# Nanobody mutations against Immunity protein 8

The target was Immunity protein 8, from Bacillales: MKLIVPELKGLHIISEDWGESLDNFWIQLHADIGTKGKEDVDIFVVYVVSPSRLQGCDIEVGRGLFIMSDFNISLLEQKIKHLLENCKRKTWEETALAINRYAYWDYENYQENS

The starting binder was a nanobody, numbered here sequentially along its chain: EVQLVESGGGLVQPGGSLTLSCAASGFTFSEYNLAWYRQAPGKKRELVAGIFKDGYPIYMDSVKGRFTISRDNAKNSVYLQMNSLRAEDTAVYYCAALRTGDKSTPYWGQGTLVTVSS

All structures and binding effects below, however plausible, were computed rather than measured.

## Step 1: G50T

When G50T was introduced into the binder, binding was predicted to weaken sharply. G50, in CDR2, had only grazed the target's L22, and the threonine variant could not be placed on the target with confidence. Glycine has no side chain, so a branched replacement may have needed room that was not available. The starting design remained the parent sequence.

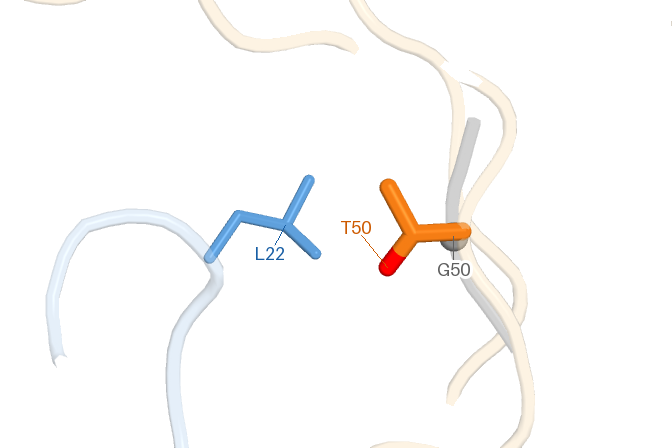
G50T beside the target's L22, with the old residue in gray, the new side chain in orange and the target in blue. The close-ups each come from a single predicted structure, whose polar contacts are dashed; the text goes by what most predictions agree on, which may be fewer bonds.

## Step 2: N33K/T100S

Checked in silico, N33K/T100S looked like a wash. In CDR1, N33 had hydrogen-bonded to the target's D70, while K33 formed salt bridges with D23 and D70 and touched L22. In CDR3, S100 kept threonine's hydrogen bond to the target's D70 but lost contact with S69.

Other contacts disappeared, including the salt bridge from the binder's K53 to the target's D70. Gains and losses may have cancelled, and neither mutation was kept.

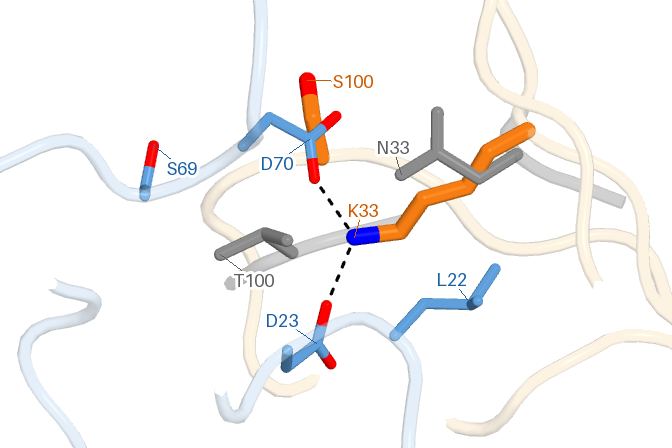
N33K/T100S with the target's L22, D23, S69 and D70.

## Step 3: N33Y

Introduced into the binder, N33Y gave a predicted affinity that was badly compromised. A small amide that had hydrogen-bonded to the target's D70 became a large aromatic ring, and no reliable binding arrangement emerged. Tyrosine may have been too bulky and rigid for these surroundings, and it was dropped.

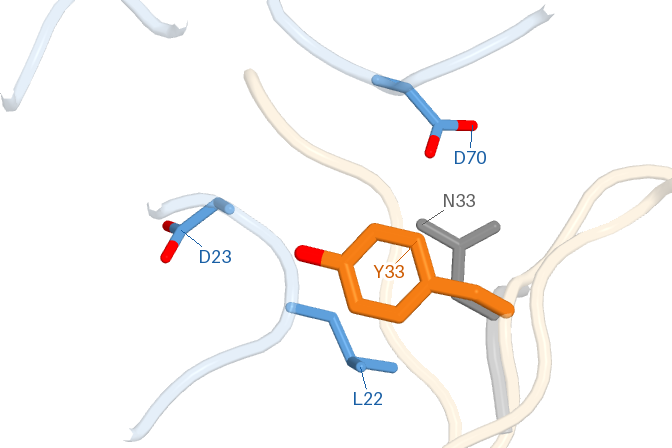
N33Y near the target's L22, D23 and D70.

## Step 4: T100D

The binder bearing T100D fell far short of the parent sequence in the predictions and was set aside. T100 had hydrogen-bonded to the target's D70 and to the backbone of S69. The variant had no dependable modelled position, but placing one negative charge next to another suggested repulsion as the cause.

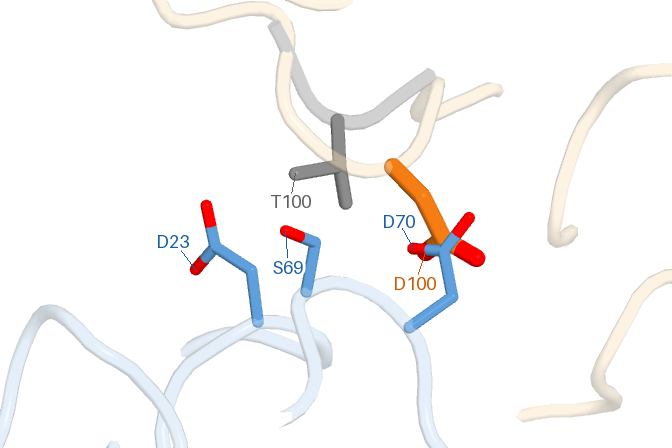
T100D laid onto the earlier design's pose, with the target's D23, S69 and D70.

## Step 5: G50K

With G50K in the binder, binding was expected to become much weaker. A long, charged side chain replaced the glycine next to the target's hydrophobic L22, and the complex could not be modelled convincingly. Crowding and the cost of burying a charge were both plausible reasons. Glycine stayed.

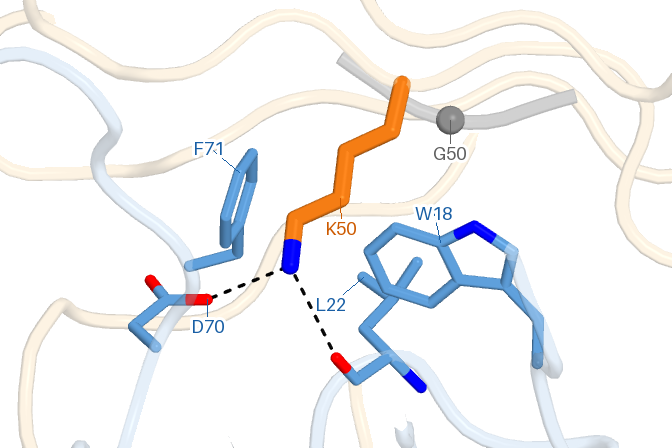
G50K among the target's W18, L22, D70 and F71.

## Step 6: G50E/Y56F

In silico, G50E/Y56F looked like a major downgrade. This CDR2 pair put an acid near the target's L22 and removed the hydroxyl from the binder's Y56, which had rested against the target's I13 and F71. No trustworthy complex resulted, and the pair was discarded. The earlier results at position 50 made glutamate the likelier cause, although the two effects were not separated.

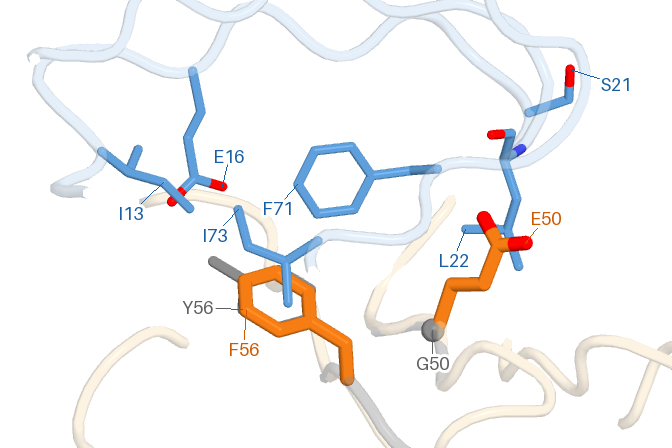
G50E/Y56F laid onto the earlier design's pose, with target residues including I13, E16, L22 and F71.

## Step 7: Y56V

Placed in the binder, Y56V lowered the predicted affinity, so tyrosine was retained. The variant's placement on the target was uncertain, leaving no new contacts to compare. Valine is hydrophobic but short, and it probably could not cover the target's I13 and F71 as the aromatic ring had.

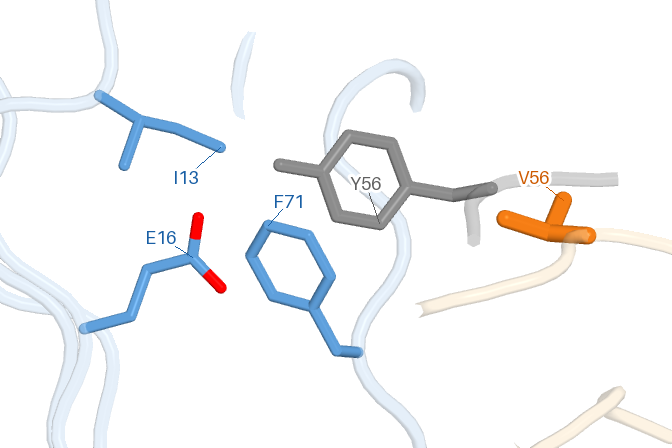
Y56V with the target's I13, E16 and F71.

## Step 8: G50V

The binder carrying G50V was predicted to underperform the parent sequence by a wide margin and was not kept. Valine might have seemed a natural partner for the target's L22, yet it gave no credible bound structure. Polar, positive, negative and hydrophobic replacements had now all fared badly, suggesting that position 50 needed glycine's small size or backbone flexibility.

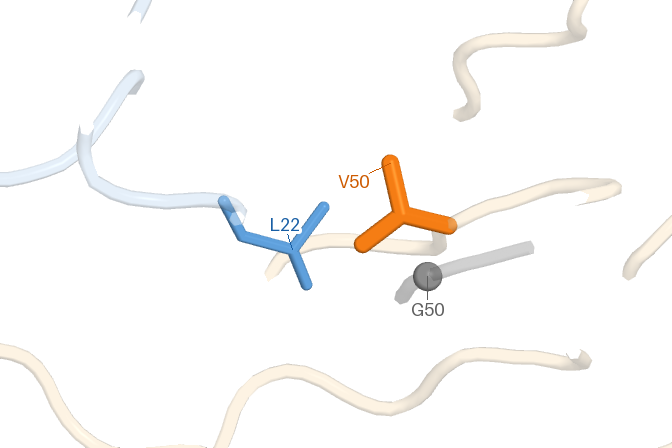
G50V next to the target's L22.

## Step 9: T100R

When T100R went into the binder, predicted binding stayed about the same. R100 still lay against the target's S69 but lacked threonine's hydrogen bonds, and it formed no salt bridge with nearby D70. The binder's Y37 also lost its hydrogen bond to the backbone of the target's E20. Threonine's polar contacts therefore seemed replaceable, though the parent sequence stayed as it was.

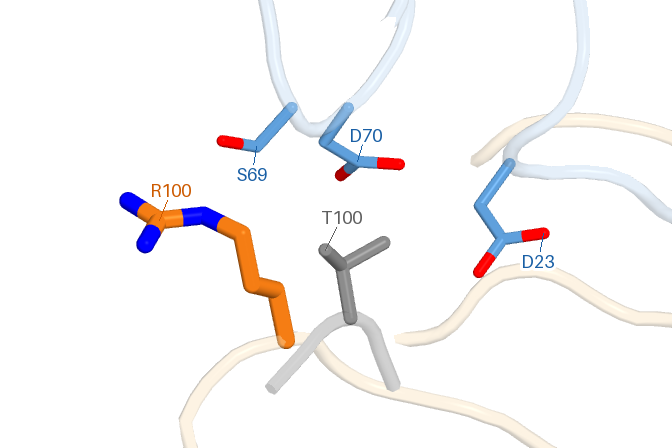
T100R with the target's D23, S69 and D70.

## Step 10: K53R

Checked computationally, K53R looked like an upgrade, and it became part of the parent sequence. Both lysine and arginine at this CDR2 position formed a salt bridge with the target's D70. Arginine's broad, flat charged group may have met the carboxylate with better geometry.

Elsewhere, the binder's Y56 gained contact with the target's E16. The binder's Y37 and T100 lost hydrogen bonds to the target backbone, and its M60 lost contact with the target's W18, so the contacts explained the gain only in part.

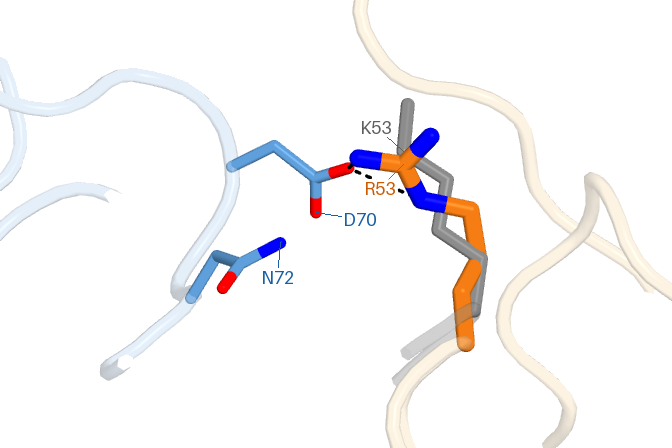
K53R beside the target's D70 and N72.

## Step 11: A35E/F52W

Introduced together, A35E/F52W severely compromised the computed affinity and were rejected. A35, in CDR1, had touched the target's L22, while F52, in CDR2, had nestled against the target's W18, L22 and F71. The variant could not be positioned reliably. A charge beside this hydrophobic patch, an oversized ring within it, or both could have been responsible.

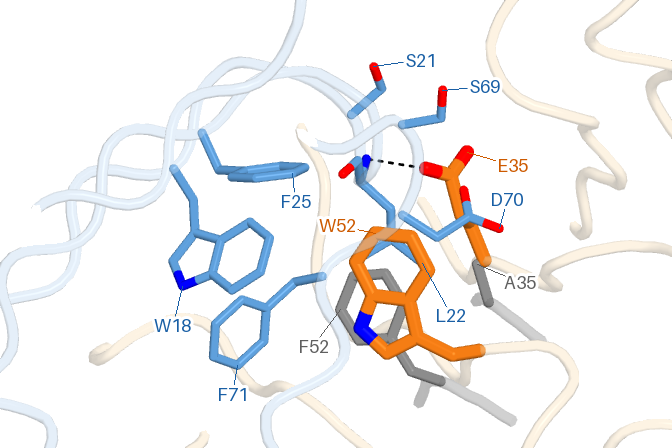
A35E/F52W with target residues including W18, L22 and F71.

## Step 12: I58F

The binder bearing I58F underperformed the parent sequence in the modelling, and isoleucine stayed. Both side chains at this CDR2 position met the target's W18 and L22, and the binder's M60 even regained contact with W18. The contacts did not explain the decline, but a larger hydrophobic residue evidently offered no automatic advantage.

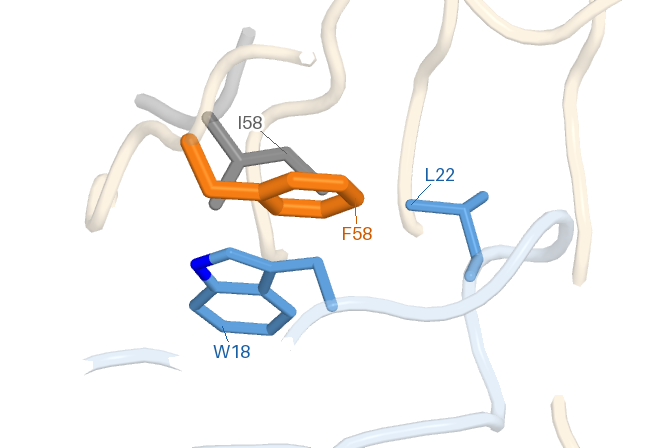
I58F against the target's W18 and L22.

## Step 13: R53K/I58P

Once R53K/I58P was introduced, binding was predicted to weaken. K53 kept the salt bridge to the target's D70, while P58 touched the target's W18 but no longer reached L22. In the binder's framework, Y37 and K44 gained polar contacts with the target's E20, and L47 lost its packing against the target's E20 and S21.

Undoing the favorable arginine mutation probably contributed, and proline's own share was unclear. The parent sequence kept R53 and I58.

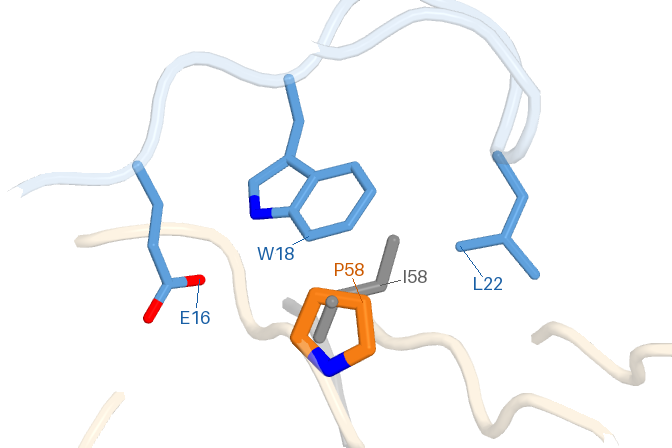
I58P with the target's E16, W18 and L22.

## Step 14: T100V

Evaluated in silico, T100V looked like an improvement and was carried forward. In the current parent sequence, T100 leaned on the target's S69 and D70 without hydrogen-bonding to either, and V100 touched the same residues. Valine has nearly threonine's shape, with a methyl in place of the hydroxyl. It may have preserved the fit while avoiding the cost of partly burying an unpaired polar group.

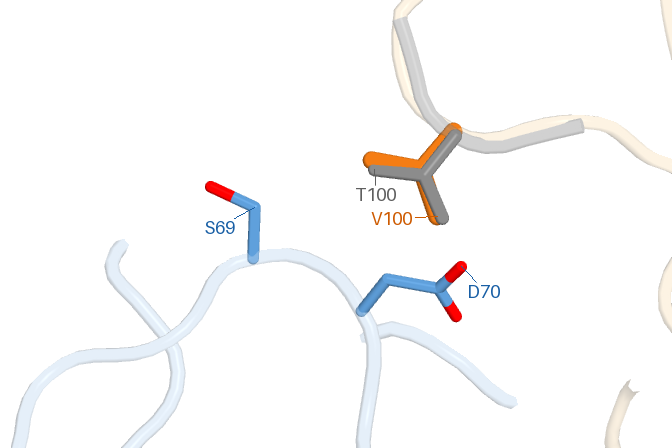
T100V beside the target's S69 and D70.

## Step 15: F52P

Built into the binder, F52P gave a far poorer predicted affinity and was abandoned. It removed the ring that had contacted the target's W18, L22 and F71, and no convincing complex was found. Proline likely supplied too little hydrophobic reach, and its constrained backbone may also have distorted CDR2.

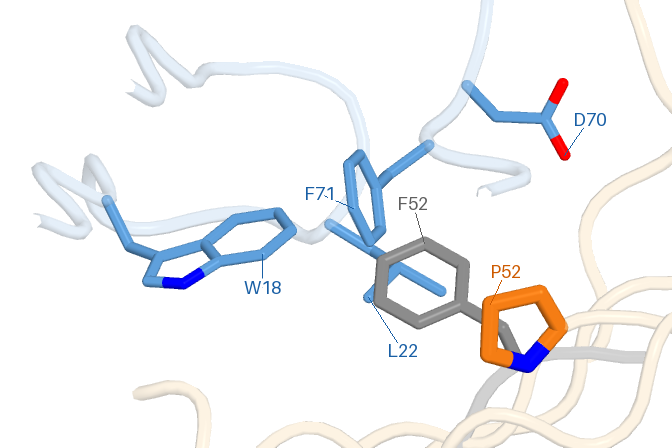
F52P among the target's W18, L22, D70 and F71.

## Step 16: D54N

The binder with D54N was predicted to trail the parent sequence, so aspartate remained. D54, in CDR2, had only brushed the target's N72 and I73, and N54 made similarly faint contact with the target's F71 and N72. These contacts offered no clear explanation, although the lost charge might have helped to organize the binder's loop.

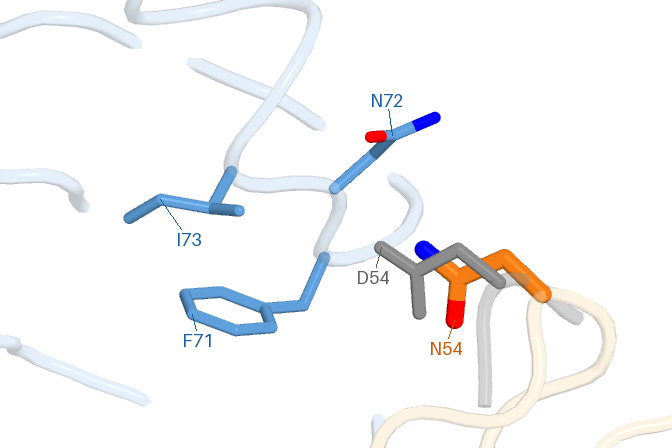
D54N near the target's F71, N72 and I73.

## Step 17: N33H/F52L

Checked in silico, N33H/F52L came out as an upgrade, and both mutations entered the parent sequence. H33 kept the hydrogen bond to the target's D70 and added packing against L22. The smaller L52 still met the target's L22 and F71 but gave up W18.

The binder's Y37 and L47 gained hydrogen bonds to the target's E20, and its L98 reached the target's D23. Meanwhile, its Y56 and I58 lost contact with the target's F71 and L22, respectively. Leucine may have made room for histidine's ring, but neither mutation was tested alone, so the credit belonged to the pair.

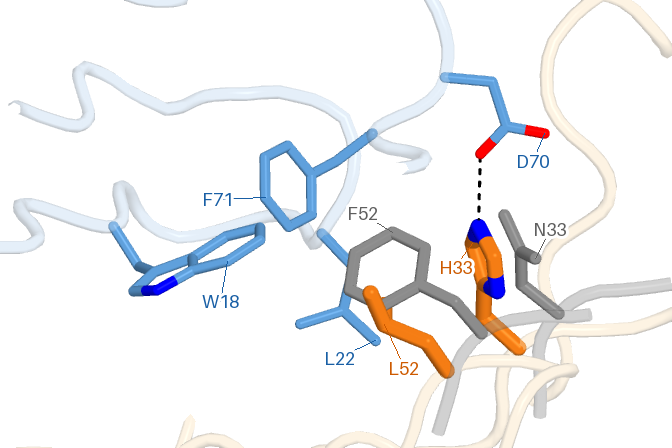
N33H/F52L with the target's W18, L22, D70 and F71.

## Step 18: V100L

The binder bearing V100L did far worse than the parent sequence in the predictions, and valine was kept. V100 had contacted the target's D23, S69 and D70, whereas L100 lost D23. The binder's L47 also lost its backbone hydrogen bond with the target's E20, and its L98 came away from the target's L22.

Size alone was a poor explanation, since flexible arginine had been tolerated here in an earlier parent sequence. Leucine's different branching may instead have disturbed the fit.

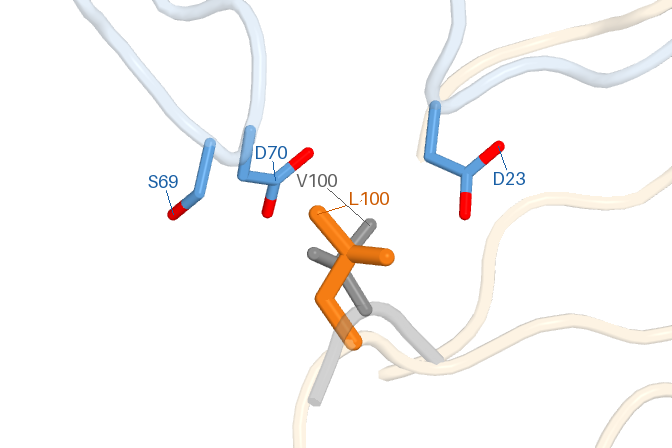
V100L with the target's D23, S69 and D70.

## The best design and what the target wants

The best design came from step 17, carried N33H/F52L/K53R/T100V and was predicted to bind far better than the start, with moderate confidence in its modelled interface.

Its sequence was: EVQLVESGGGLVQPGGSLTLSCAASGFTFSEYHLAWYRQAPGKKRELVAGILRDGYPIYMDSVKGRFTISRDNAKNSVYLQMNSLRAEDTAVYYCAALRVGDKSTPYWGQGTLVTVSS

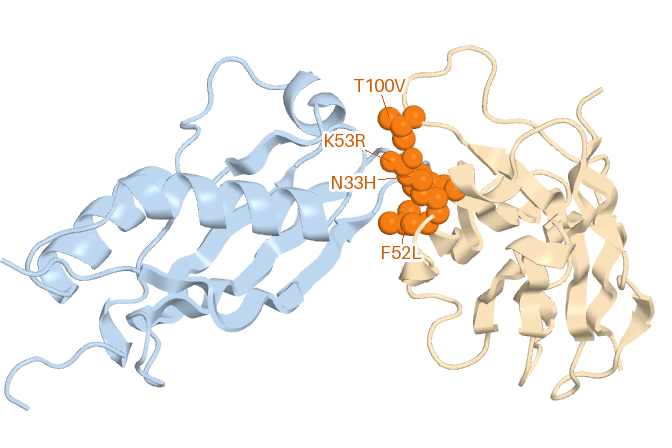
The whole final complex, with the target in pale blue, the binder in pale orange and the side chains that differ from the start as orange spheres.

The predictions favored a binder that covered the target's hydrophobic W18, L22 and F71 while offering polar partners to its D70. On the polar side, that meant arginine at binder position 53 for a salt bridge and a compact hydrogen-bonding residue at 33, with histidine doing best when paired with L52.

On the hydrophobic side, the favored binder placed leucine at 52 against the target's L22 and F71, isoleucine at 58 against W18, and tyrosine at 56 against I13, where it also hydrogen-bonded to the target's E16. A small, branched valine at binder position 100 suited the target's D23, S69 and D70. The binder's L98 added packing nearby, and its framework residues Y37 and L47 held the target's E20.

The predictions also favored leaving the binder's G50 and D54 alone. They argued against tyrosine at 33, proline at 52, valine at 56, phenylalanine at 58, and aspartate or leucine at 100, as well as the pairs A35E/F52W and R53K/I58P. Overall, they favored modest changes in side-chain shape over added bulk or acidic groups near the target's L22 and D70.